The target is the bacterial addiction module toxin RelE.

Target sequence: MNPVIISTEAESDLAQAYLWYEKQVEGLGREFLLCVDACIQNIARSPKIFQKVHKNIRRALIRRFPYGIFFIERPDHIRIIAVFHASRDPSRW

Starting nanobody, numbered sequentially along its chain: QLQLVESGGGLVQAGGSMRLSCAASRNIVVYDMGWHRQAPGKQRELVAKIDIAGPDYADSVKGRFTISRDNTKNTVYLQMNSLKVEDTAVYYCAATNFLTGRSYWGQGTQVTVSS

Computed backbone of the complex, before any changes:
Amino acid sequence: MNPVIISTEAESDLAQAYLWYEKQVEGLGREFLLCVDACIQNIARSPKIFQKVHKNIRRALIRRFPYGIFFIERPDHIRIIAVFHASRDPSRW
Amino acid sequence: QLQLVESGGGLVQAGGSMRLSCAASRNIVVYDMGWHRQAPGKQRELVAKIDIAGPDYADSVKGRFTISRDNTKNTVYLQMNSLKVEDTAVYYCAATNFLTGRSYWGQGTQVTVSS
Repeated sequence: MNPVIISTEAESDLAQAYLWYEKQVEGLGREFLLCVDACIQNIARSPKIFQKVHKNIRRALIRRFPYGIFFIERPDHIRIIAVFHASRDPSRW
Repeated sequence: QLQLVESGGGLVQAGGSMRLSCAASRNIVVYDMGWHRQAPGKQRELVAKIDIAGPDYADSVKGRFTISRDNTKNTVYLQMNSLKVEDTAVYYCAATNFLTGRSYWGQGTQVTVSS
């Protein structure tokens, strides 16, 4: 498996979502990050099963939460470039 | 690329207290954070860590040291109470991205406990 690299922008996306969920219910942000981790493991295992949504960018939906992980596959790694609410249009990047 | 800068170290008398701070250059939400220390002539040892499951401590500091994090300020703290001469060491902040496994270290801050 190629290593996964998370962009600074995607780490910020995760932080914003985490903090928002923690304000709603204590512990919900933790559950969100566990689902993110599971999604990233699936991406690392089988990146090509996720359909391209814009150019070479693929999207994997996070279970239980209305967010998608957007990533690109490089020859030697997978780069997570954004984590957005599932309705957000990636063509406006 | 994550930069960690420790502060708050210095000279303190045995029995005293000191608070260390670790400022991160960006958000730390996806990082397991920790404090390690290295005394002269000894190997670096884990002192305290804090992940999404909560804090954990080395036996030698339990009940005396408290690790905490403020994700909104990108900062991790180590409150050290009831300090002993044997706590004298350089203290290092460490971060491990729990999604990727990558680790980053600060340059350290000296803590000297005098009798």

Every structure and every effect on binding here is computed, not measured.

## Mutant 1: T100Y

Carrying T100Y, the predicted complex appears far less stable than that of the starting design, our running best. In the binder's CDR3, Thr100 rests against Val4 and Ile6 on a target strand. With tyrosine there is no reliable binding pose, so perhaps the ring needs more room than this spot offers.

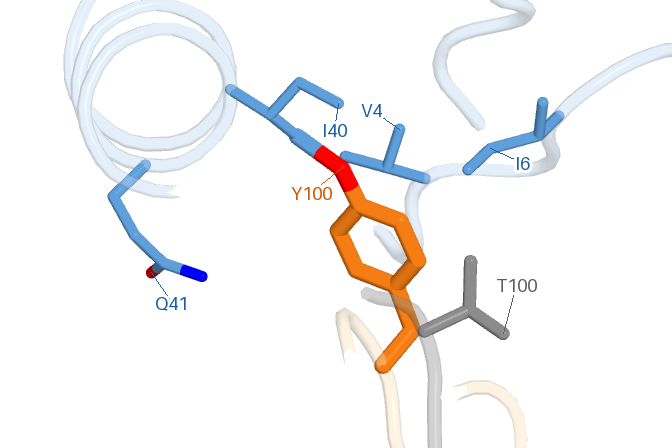
T100Y, with the old side chain in gray, the new one in orange, and target Val4, Ile6, Ile40 and Gln41 in blue. The close-ups each come from a single predicted structure, whose polar contacts are dashed; some don't hold up in repeat predictions, and the text doesn't count them.

## Mutant 2: F98L

Once F98L is introduced, the nanobody is predicted to bind much more weakly. Phe98, also in CDR3, leans on target Leu33. Leucine is still hydrophobic, yet the docking becomes uncertain, which suggests that the ring's size or flat shape matters.

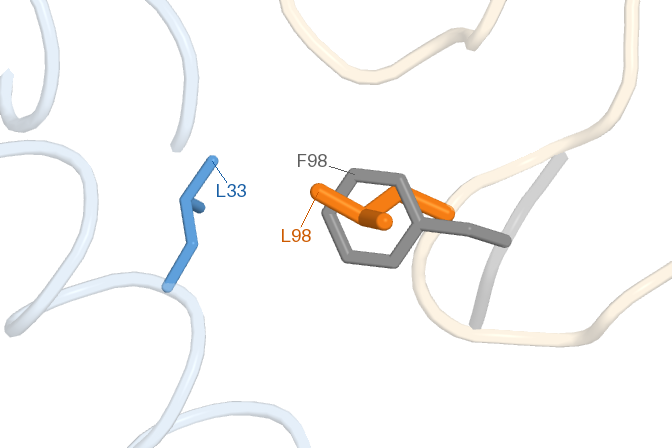
F98L beside target Leu33.

## Mutant 3: V29M

For V29M, the modelled interface is far worse than that of the running best. Val29 in CDR1 nestles against Ala15 and Tyr18 on a target helix. The mutant has no dependable pose; long, flexible methionine may fit poorly where compact valine sits.

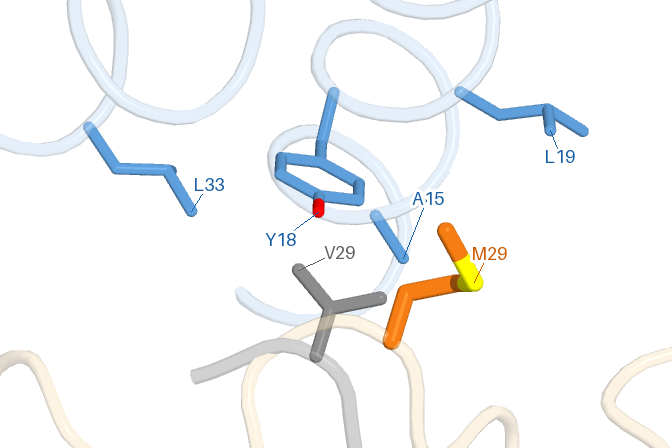
V29M with target Ala15, Tyr18, Leu19 and Leu33.

## Mutant 4: N27D

With N27D, the computed complex looks much less stable. Asn27 in CDR1 touches target Ala15, while the mutant cannot be placed with confidence. Aspartate keeps the shape but adds a negative charge, which the target's nearby Glu11 may repel.

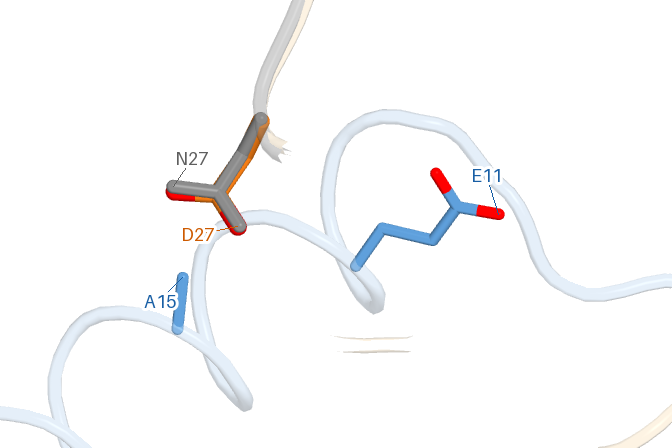
N27D laid onto the earlier design's pose, with target Glu11 and Ala15.

## Mutant 5: V29Y

V29Y makes for a far weaker predicted binder. Valine's fit against target Ala15 and Tyr18 gives way to an unsettled pose. Two larger side chains have now fared badly here, so space is probably limited.

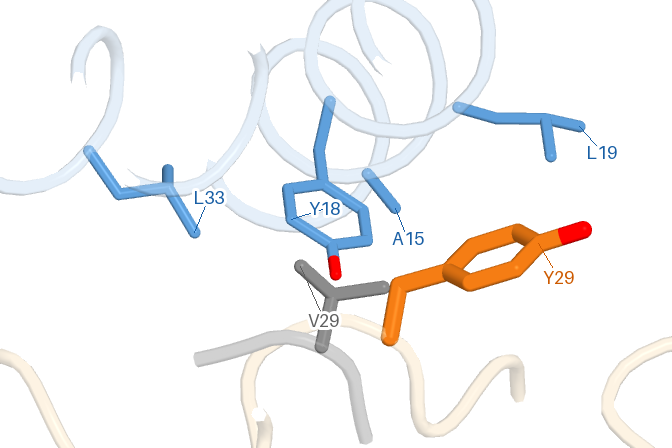
V29Y among target Ala15, Tyr18, Leu19 and Leu33.

## Mutant 6: N27R

The interface with N27R is expected to be worse than that of the running best. Asparagine's contact with target Ala15 again yields to uncertain docking. The penalty is smaller than with aspartate, so charge may contribute, but neither charge matches the neutral amide.

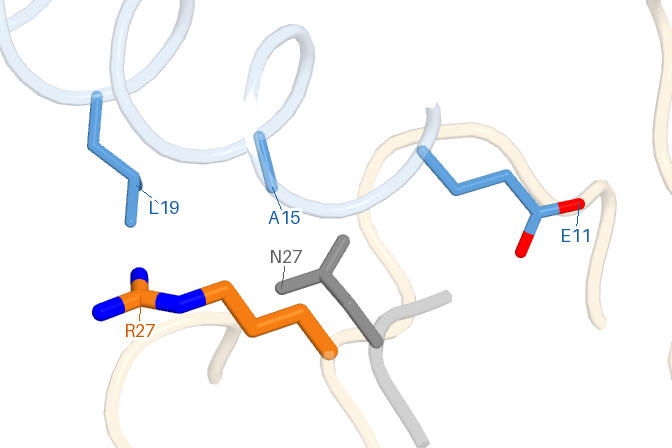
N27R near target Glu11, Ala15 and Leu19.

## Mutant 7: P55G+F98W

Carrying P55G+F98W, the modelled complex appears far less stable. Pro55 in CDR2 has no consistent target contact, Phe98 meets target Leu33, and the mutant has no trustworthy pose. Glycine could loosen the loop or tryptophan could crowd the interface; we cannot separate the two.

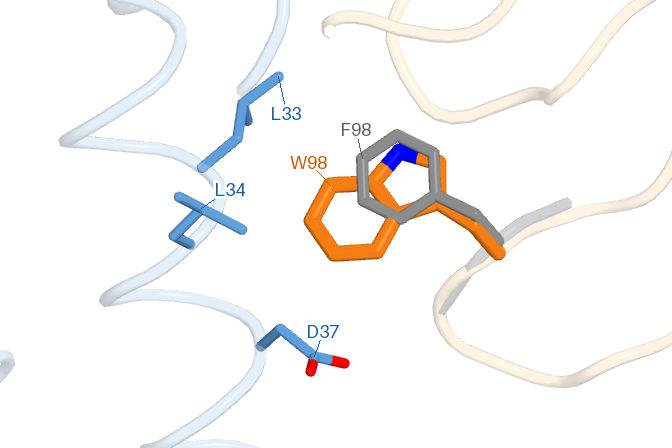
F98W with target Leu33, Leu34 and Asp37.

## Mutant 8: N97D

Once N97D is in place, predicted binding weakens sharply. Asn97 in CDR3 hydrogen-bonds to target Glu11. Aspartate would replace that donor with a second negative charge, a plausible reason why no clear pose emerges.

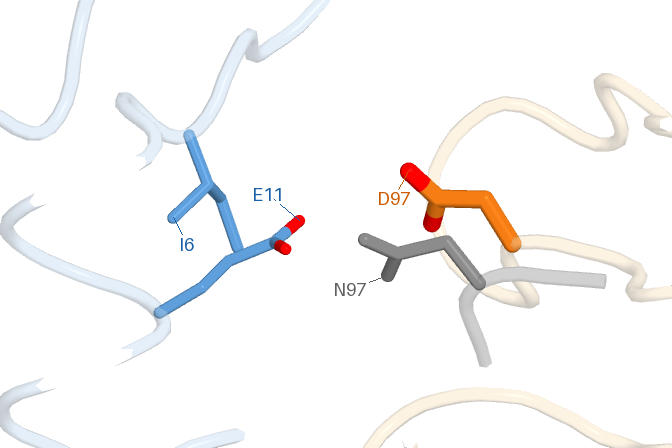
N97D laid onto the earlier design's pose, with target Ile6 and Glu11.

## Mutant 9: I52L+A53S

For I52L+A53S, the computed interface is better than that of the running best. In CDR2, Ile52 lies against target Arg30 and Leu34. Leucine keeps the Arg30 contact, trades Leu34 for Leu33, and adds a backbone hydrogen bond to Arg30. The binder's Ser53 grazes that arginine, where alanine had no lasting contact.

Leucine's different branching may seat the loop better, though neither mutation is tested alone. We carry both forward.

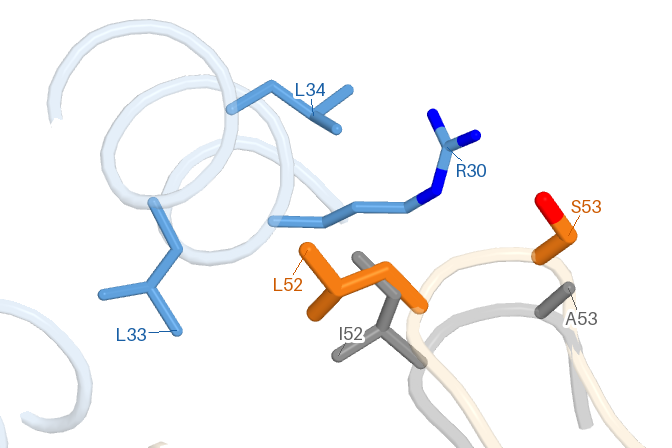
I52L+A53S with target Arg30, Leu33 and Leu34.

## Mutant 10: V30K

With V30K, the predicted complex looks far less stable than the new running best. The binder's Val30, in CDR1, sits against target Glu11 and Leu14. Lysine could in principle pair with the glutamate, but the pose becomes unreliable, perhaps because a long, charged chain is squeezed against the leucine.

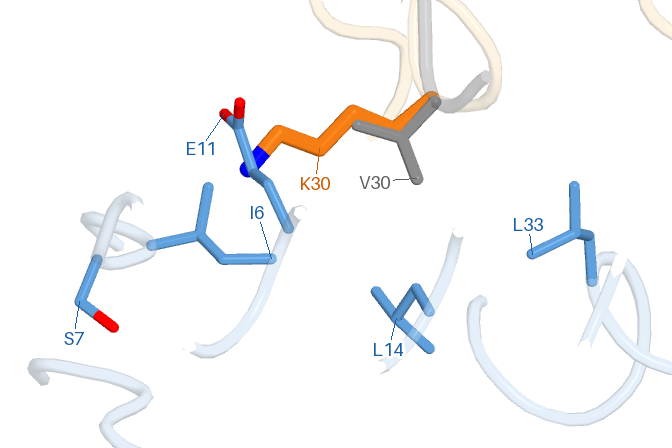
V30K laid onto the earlier design's pose, with target Ile6, Glu11, Leu14 and Leu33.

## Mutant 11: S53K

Once S53K is introduced, the nanobody becomes a tighter predicted binder. Lysine, like serine before it, only brushes target Arg30, so the contacts do not explain the gain. Lys53 joins Leu52 in the running best.

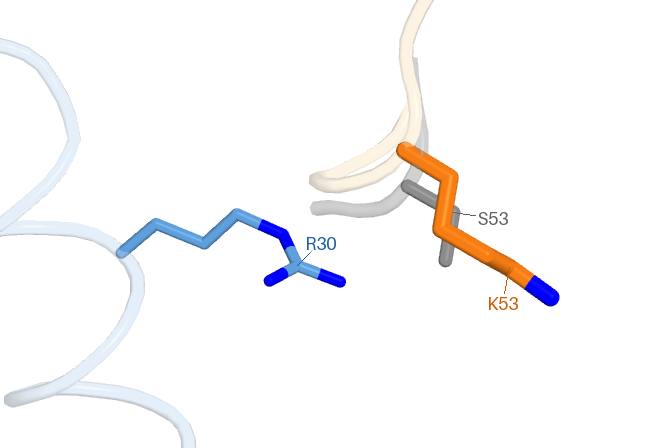
S53K beside target Arg30.

## Mutant 12: F98H

The modelled interface for F98H is much worse. Phenylalanine's packing against target Leu33 disappears, and histidine merely skims target Asp37. The binder's Val29 picks up a contact with Leu33, without making up the loss. Taken with the leucine result, this suggests a need for a ring that is also nonpolar.

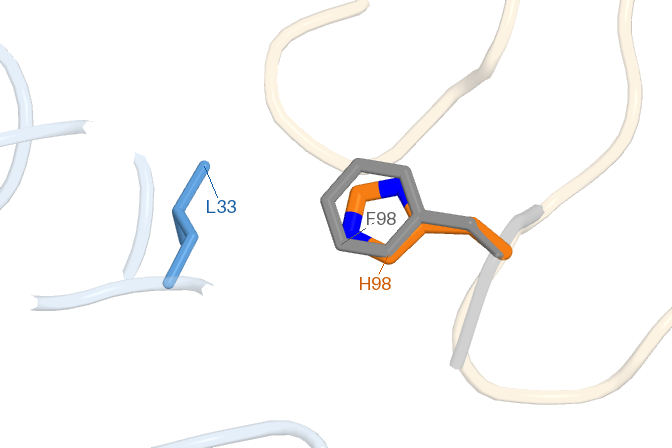
F98H beside target Leu33.

## Mutant 13: R26T

Carrying R26T, the computed complex appears less stable than the running best. Arg26 in CDR1 forms a salt bridge with target Glu11, whereas short, neutral threonine finds no steady partner. The binder's Val29 again reaches target Leu33, but the lost charge pair probably matters more.

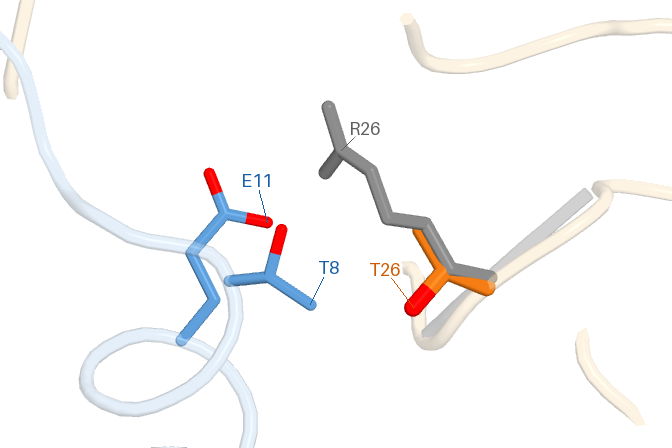
R26T with target Thr8 and Glu11.

## Mutant 14: Y31K

With Y31K, the nanobody is expected to bind far more weakly. Tyr31 in CDR1 both hydrogen-bonds to target Glu11 and lies against it. Lysine leaves the docking unresolved, suggesting that an opposite charge cannot stand in for the ring and its hydroxyl.

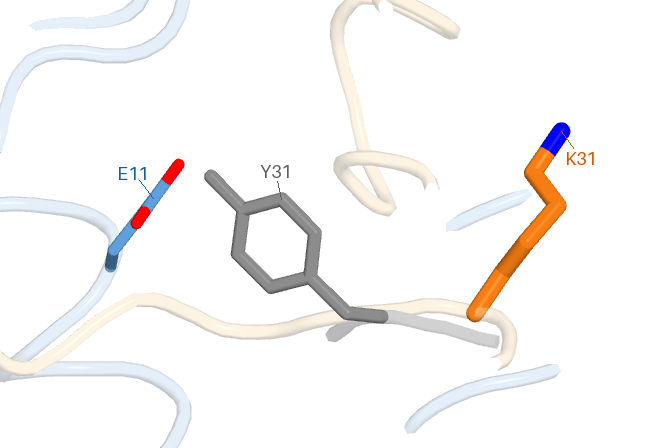
Y31K laid onto the earlier design's pose, with target Glu11.

## Mutant 15: L99F

For L99F, the predicted interface improves on the running best. At this stage, Leu99 in CDR3 contacts target Val36, Asp37 and Ile40. Phenylalanine keeps these and also reaches target Ile6 and Leu14, although the binder's Thr100 loses touch with target Val4.

The larger ring seems to fill a mostly hydrophobic patch where strand and helices meet. We carry Phe99 forward.

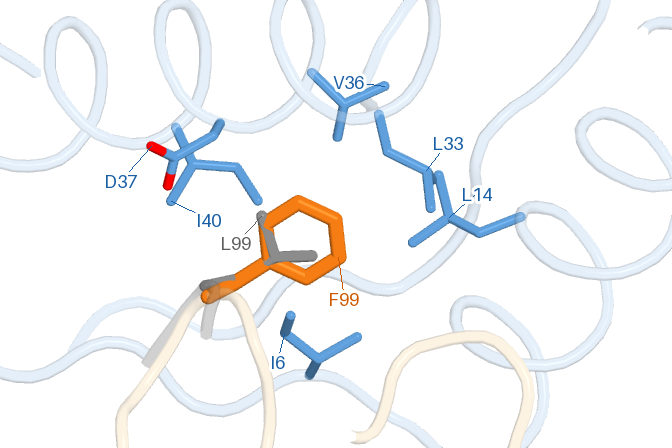
L99F among target Ile6, Leu14, Val36, Asp37 and Ile40.

## Mutant 16: Y31R+L52Y

With Y31R+L52Y, the modelled complex looks far less stable. The binder's Arg31 replaces tyrosine's hydrogen bond and packing with a salt bridge to target Glu11, while its Arg26 loses that same bridge, as if the arginines compete. At binder position 52, tyrosine keeps target Arg30 but loses Leu33. Either mutation, or both, could be responsible.

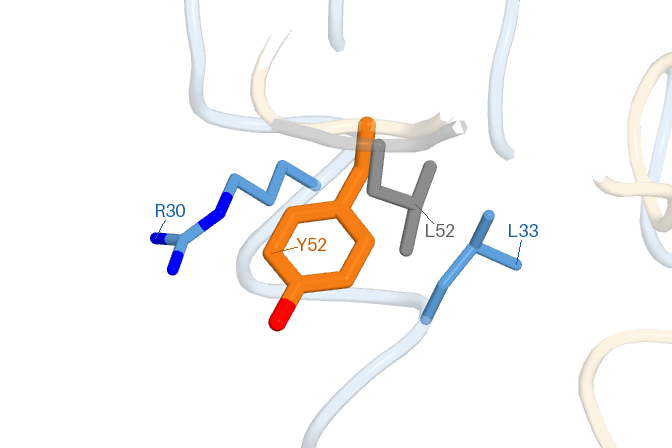
L52Y with target Arg30 and Leu33.

## Mutant 17: V29M+V30N

Once V29M+V30N is introduced, predicted binding is much weaker. The two CDR1 valines cover target Glu11, Leu14, Ala15 and Tyr18, and without them no convincing pose remains. V29M alone is very costly in the starting design, so we cannot tell what the polar asparagine adds.

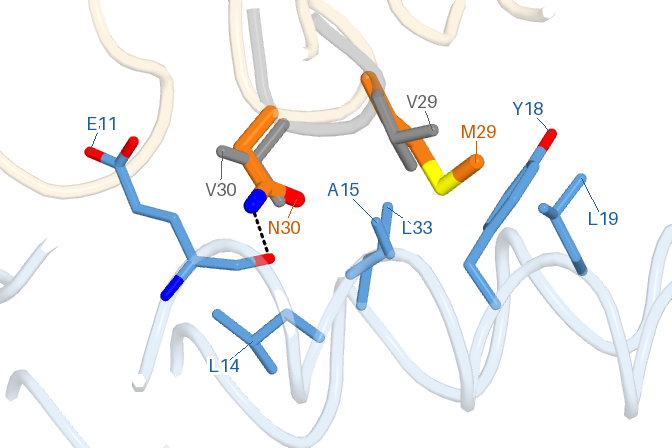
V29M+V30N with target Glu11, Leu14, Ala15 and Tyr18.

## Mutant 18: Y31F

The computed interface for Y31F is worse than that of the running best. The ring still rests on target Glu11, but the hydrogen bond goes with the hydroxyl, and a new contact between binder Leu52 and target Leu34 does not compensate. The loss is milder than with lysine, suggesting that ring and hydroxyl each contribute.

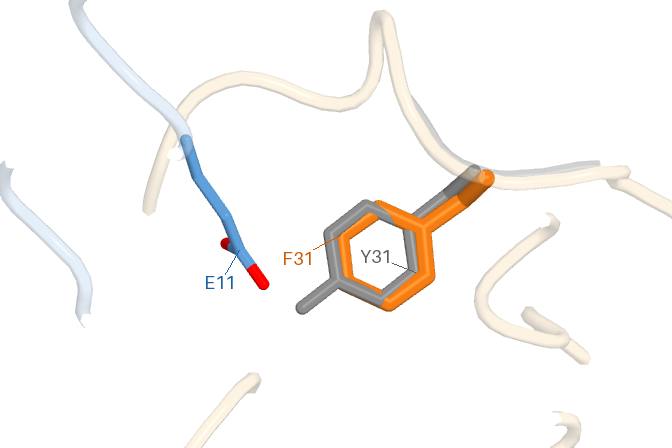
Y31F beside target Glu11.

## The overall best

The best design in the series carries I52L+A53K+L99F. Its modelled pose is confident, and it is predicted to bind far better than the start.

Its sequence: QLQLVESGGGLVQAGGSMRLSCAASRNIVVYDMGWHRQAPGKQRELVAKIDLKGPDYADSVKGRFTISRDNTKNTVYLQMNSLKVEDTAVYYCAATNFFTGRSYWGQGTQVTVSS

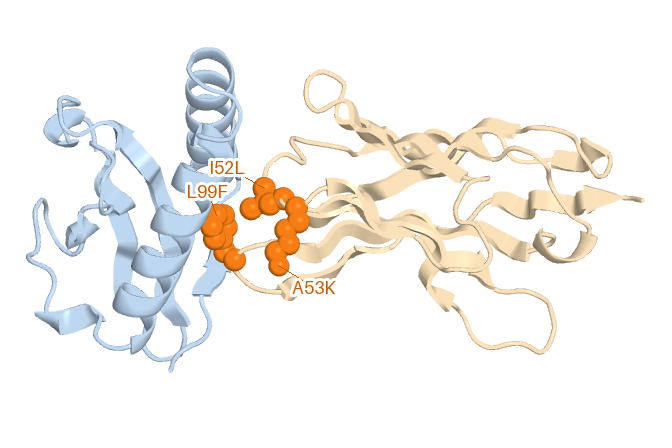
The whole final complex, with the target in pale blue, the binder in pale orange, and side chains that differ from the start as orange spheres.

## What RelE wants from a binder

So what do the predictions favor? Around target Glu11, they favor a salt bridge from binder Arg26 and hydrogen bonds from Tyr31 and Asn97. Along the same helix, they favor compact valines at binder positions 29 and 30.

In CDR3, they favor Phe99 spanning the patch around target Ile6, Leu14, Val36 and Ile40. On one side of it sits the small Thr100, against target Ile6. On the other sits Phe98, which contacts target Leu33 at the start and Asp37 in the final design. In CDR2, the preferred pair is Leu52, against target Arg30 and Leu33, and Lys53, whose benefit remains unexplained.

The predictions argue against aspartate at binder positions 27 and 97, arginine at 27, larger side chains at 29 and 100, and leucine or histidine at 98. They also disfavor lysine at 30 or 31: close as these binder positions are to the target's glutamate, shape and hydrogen bonding seem to count for more than extra positive charge.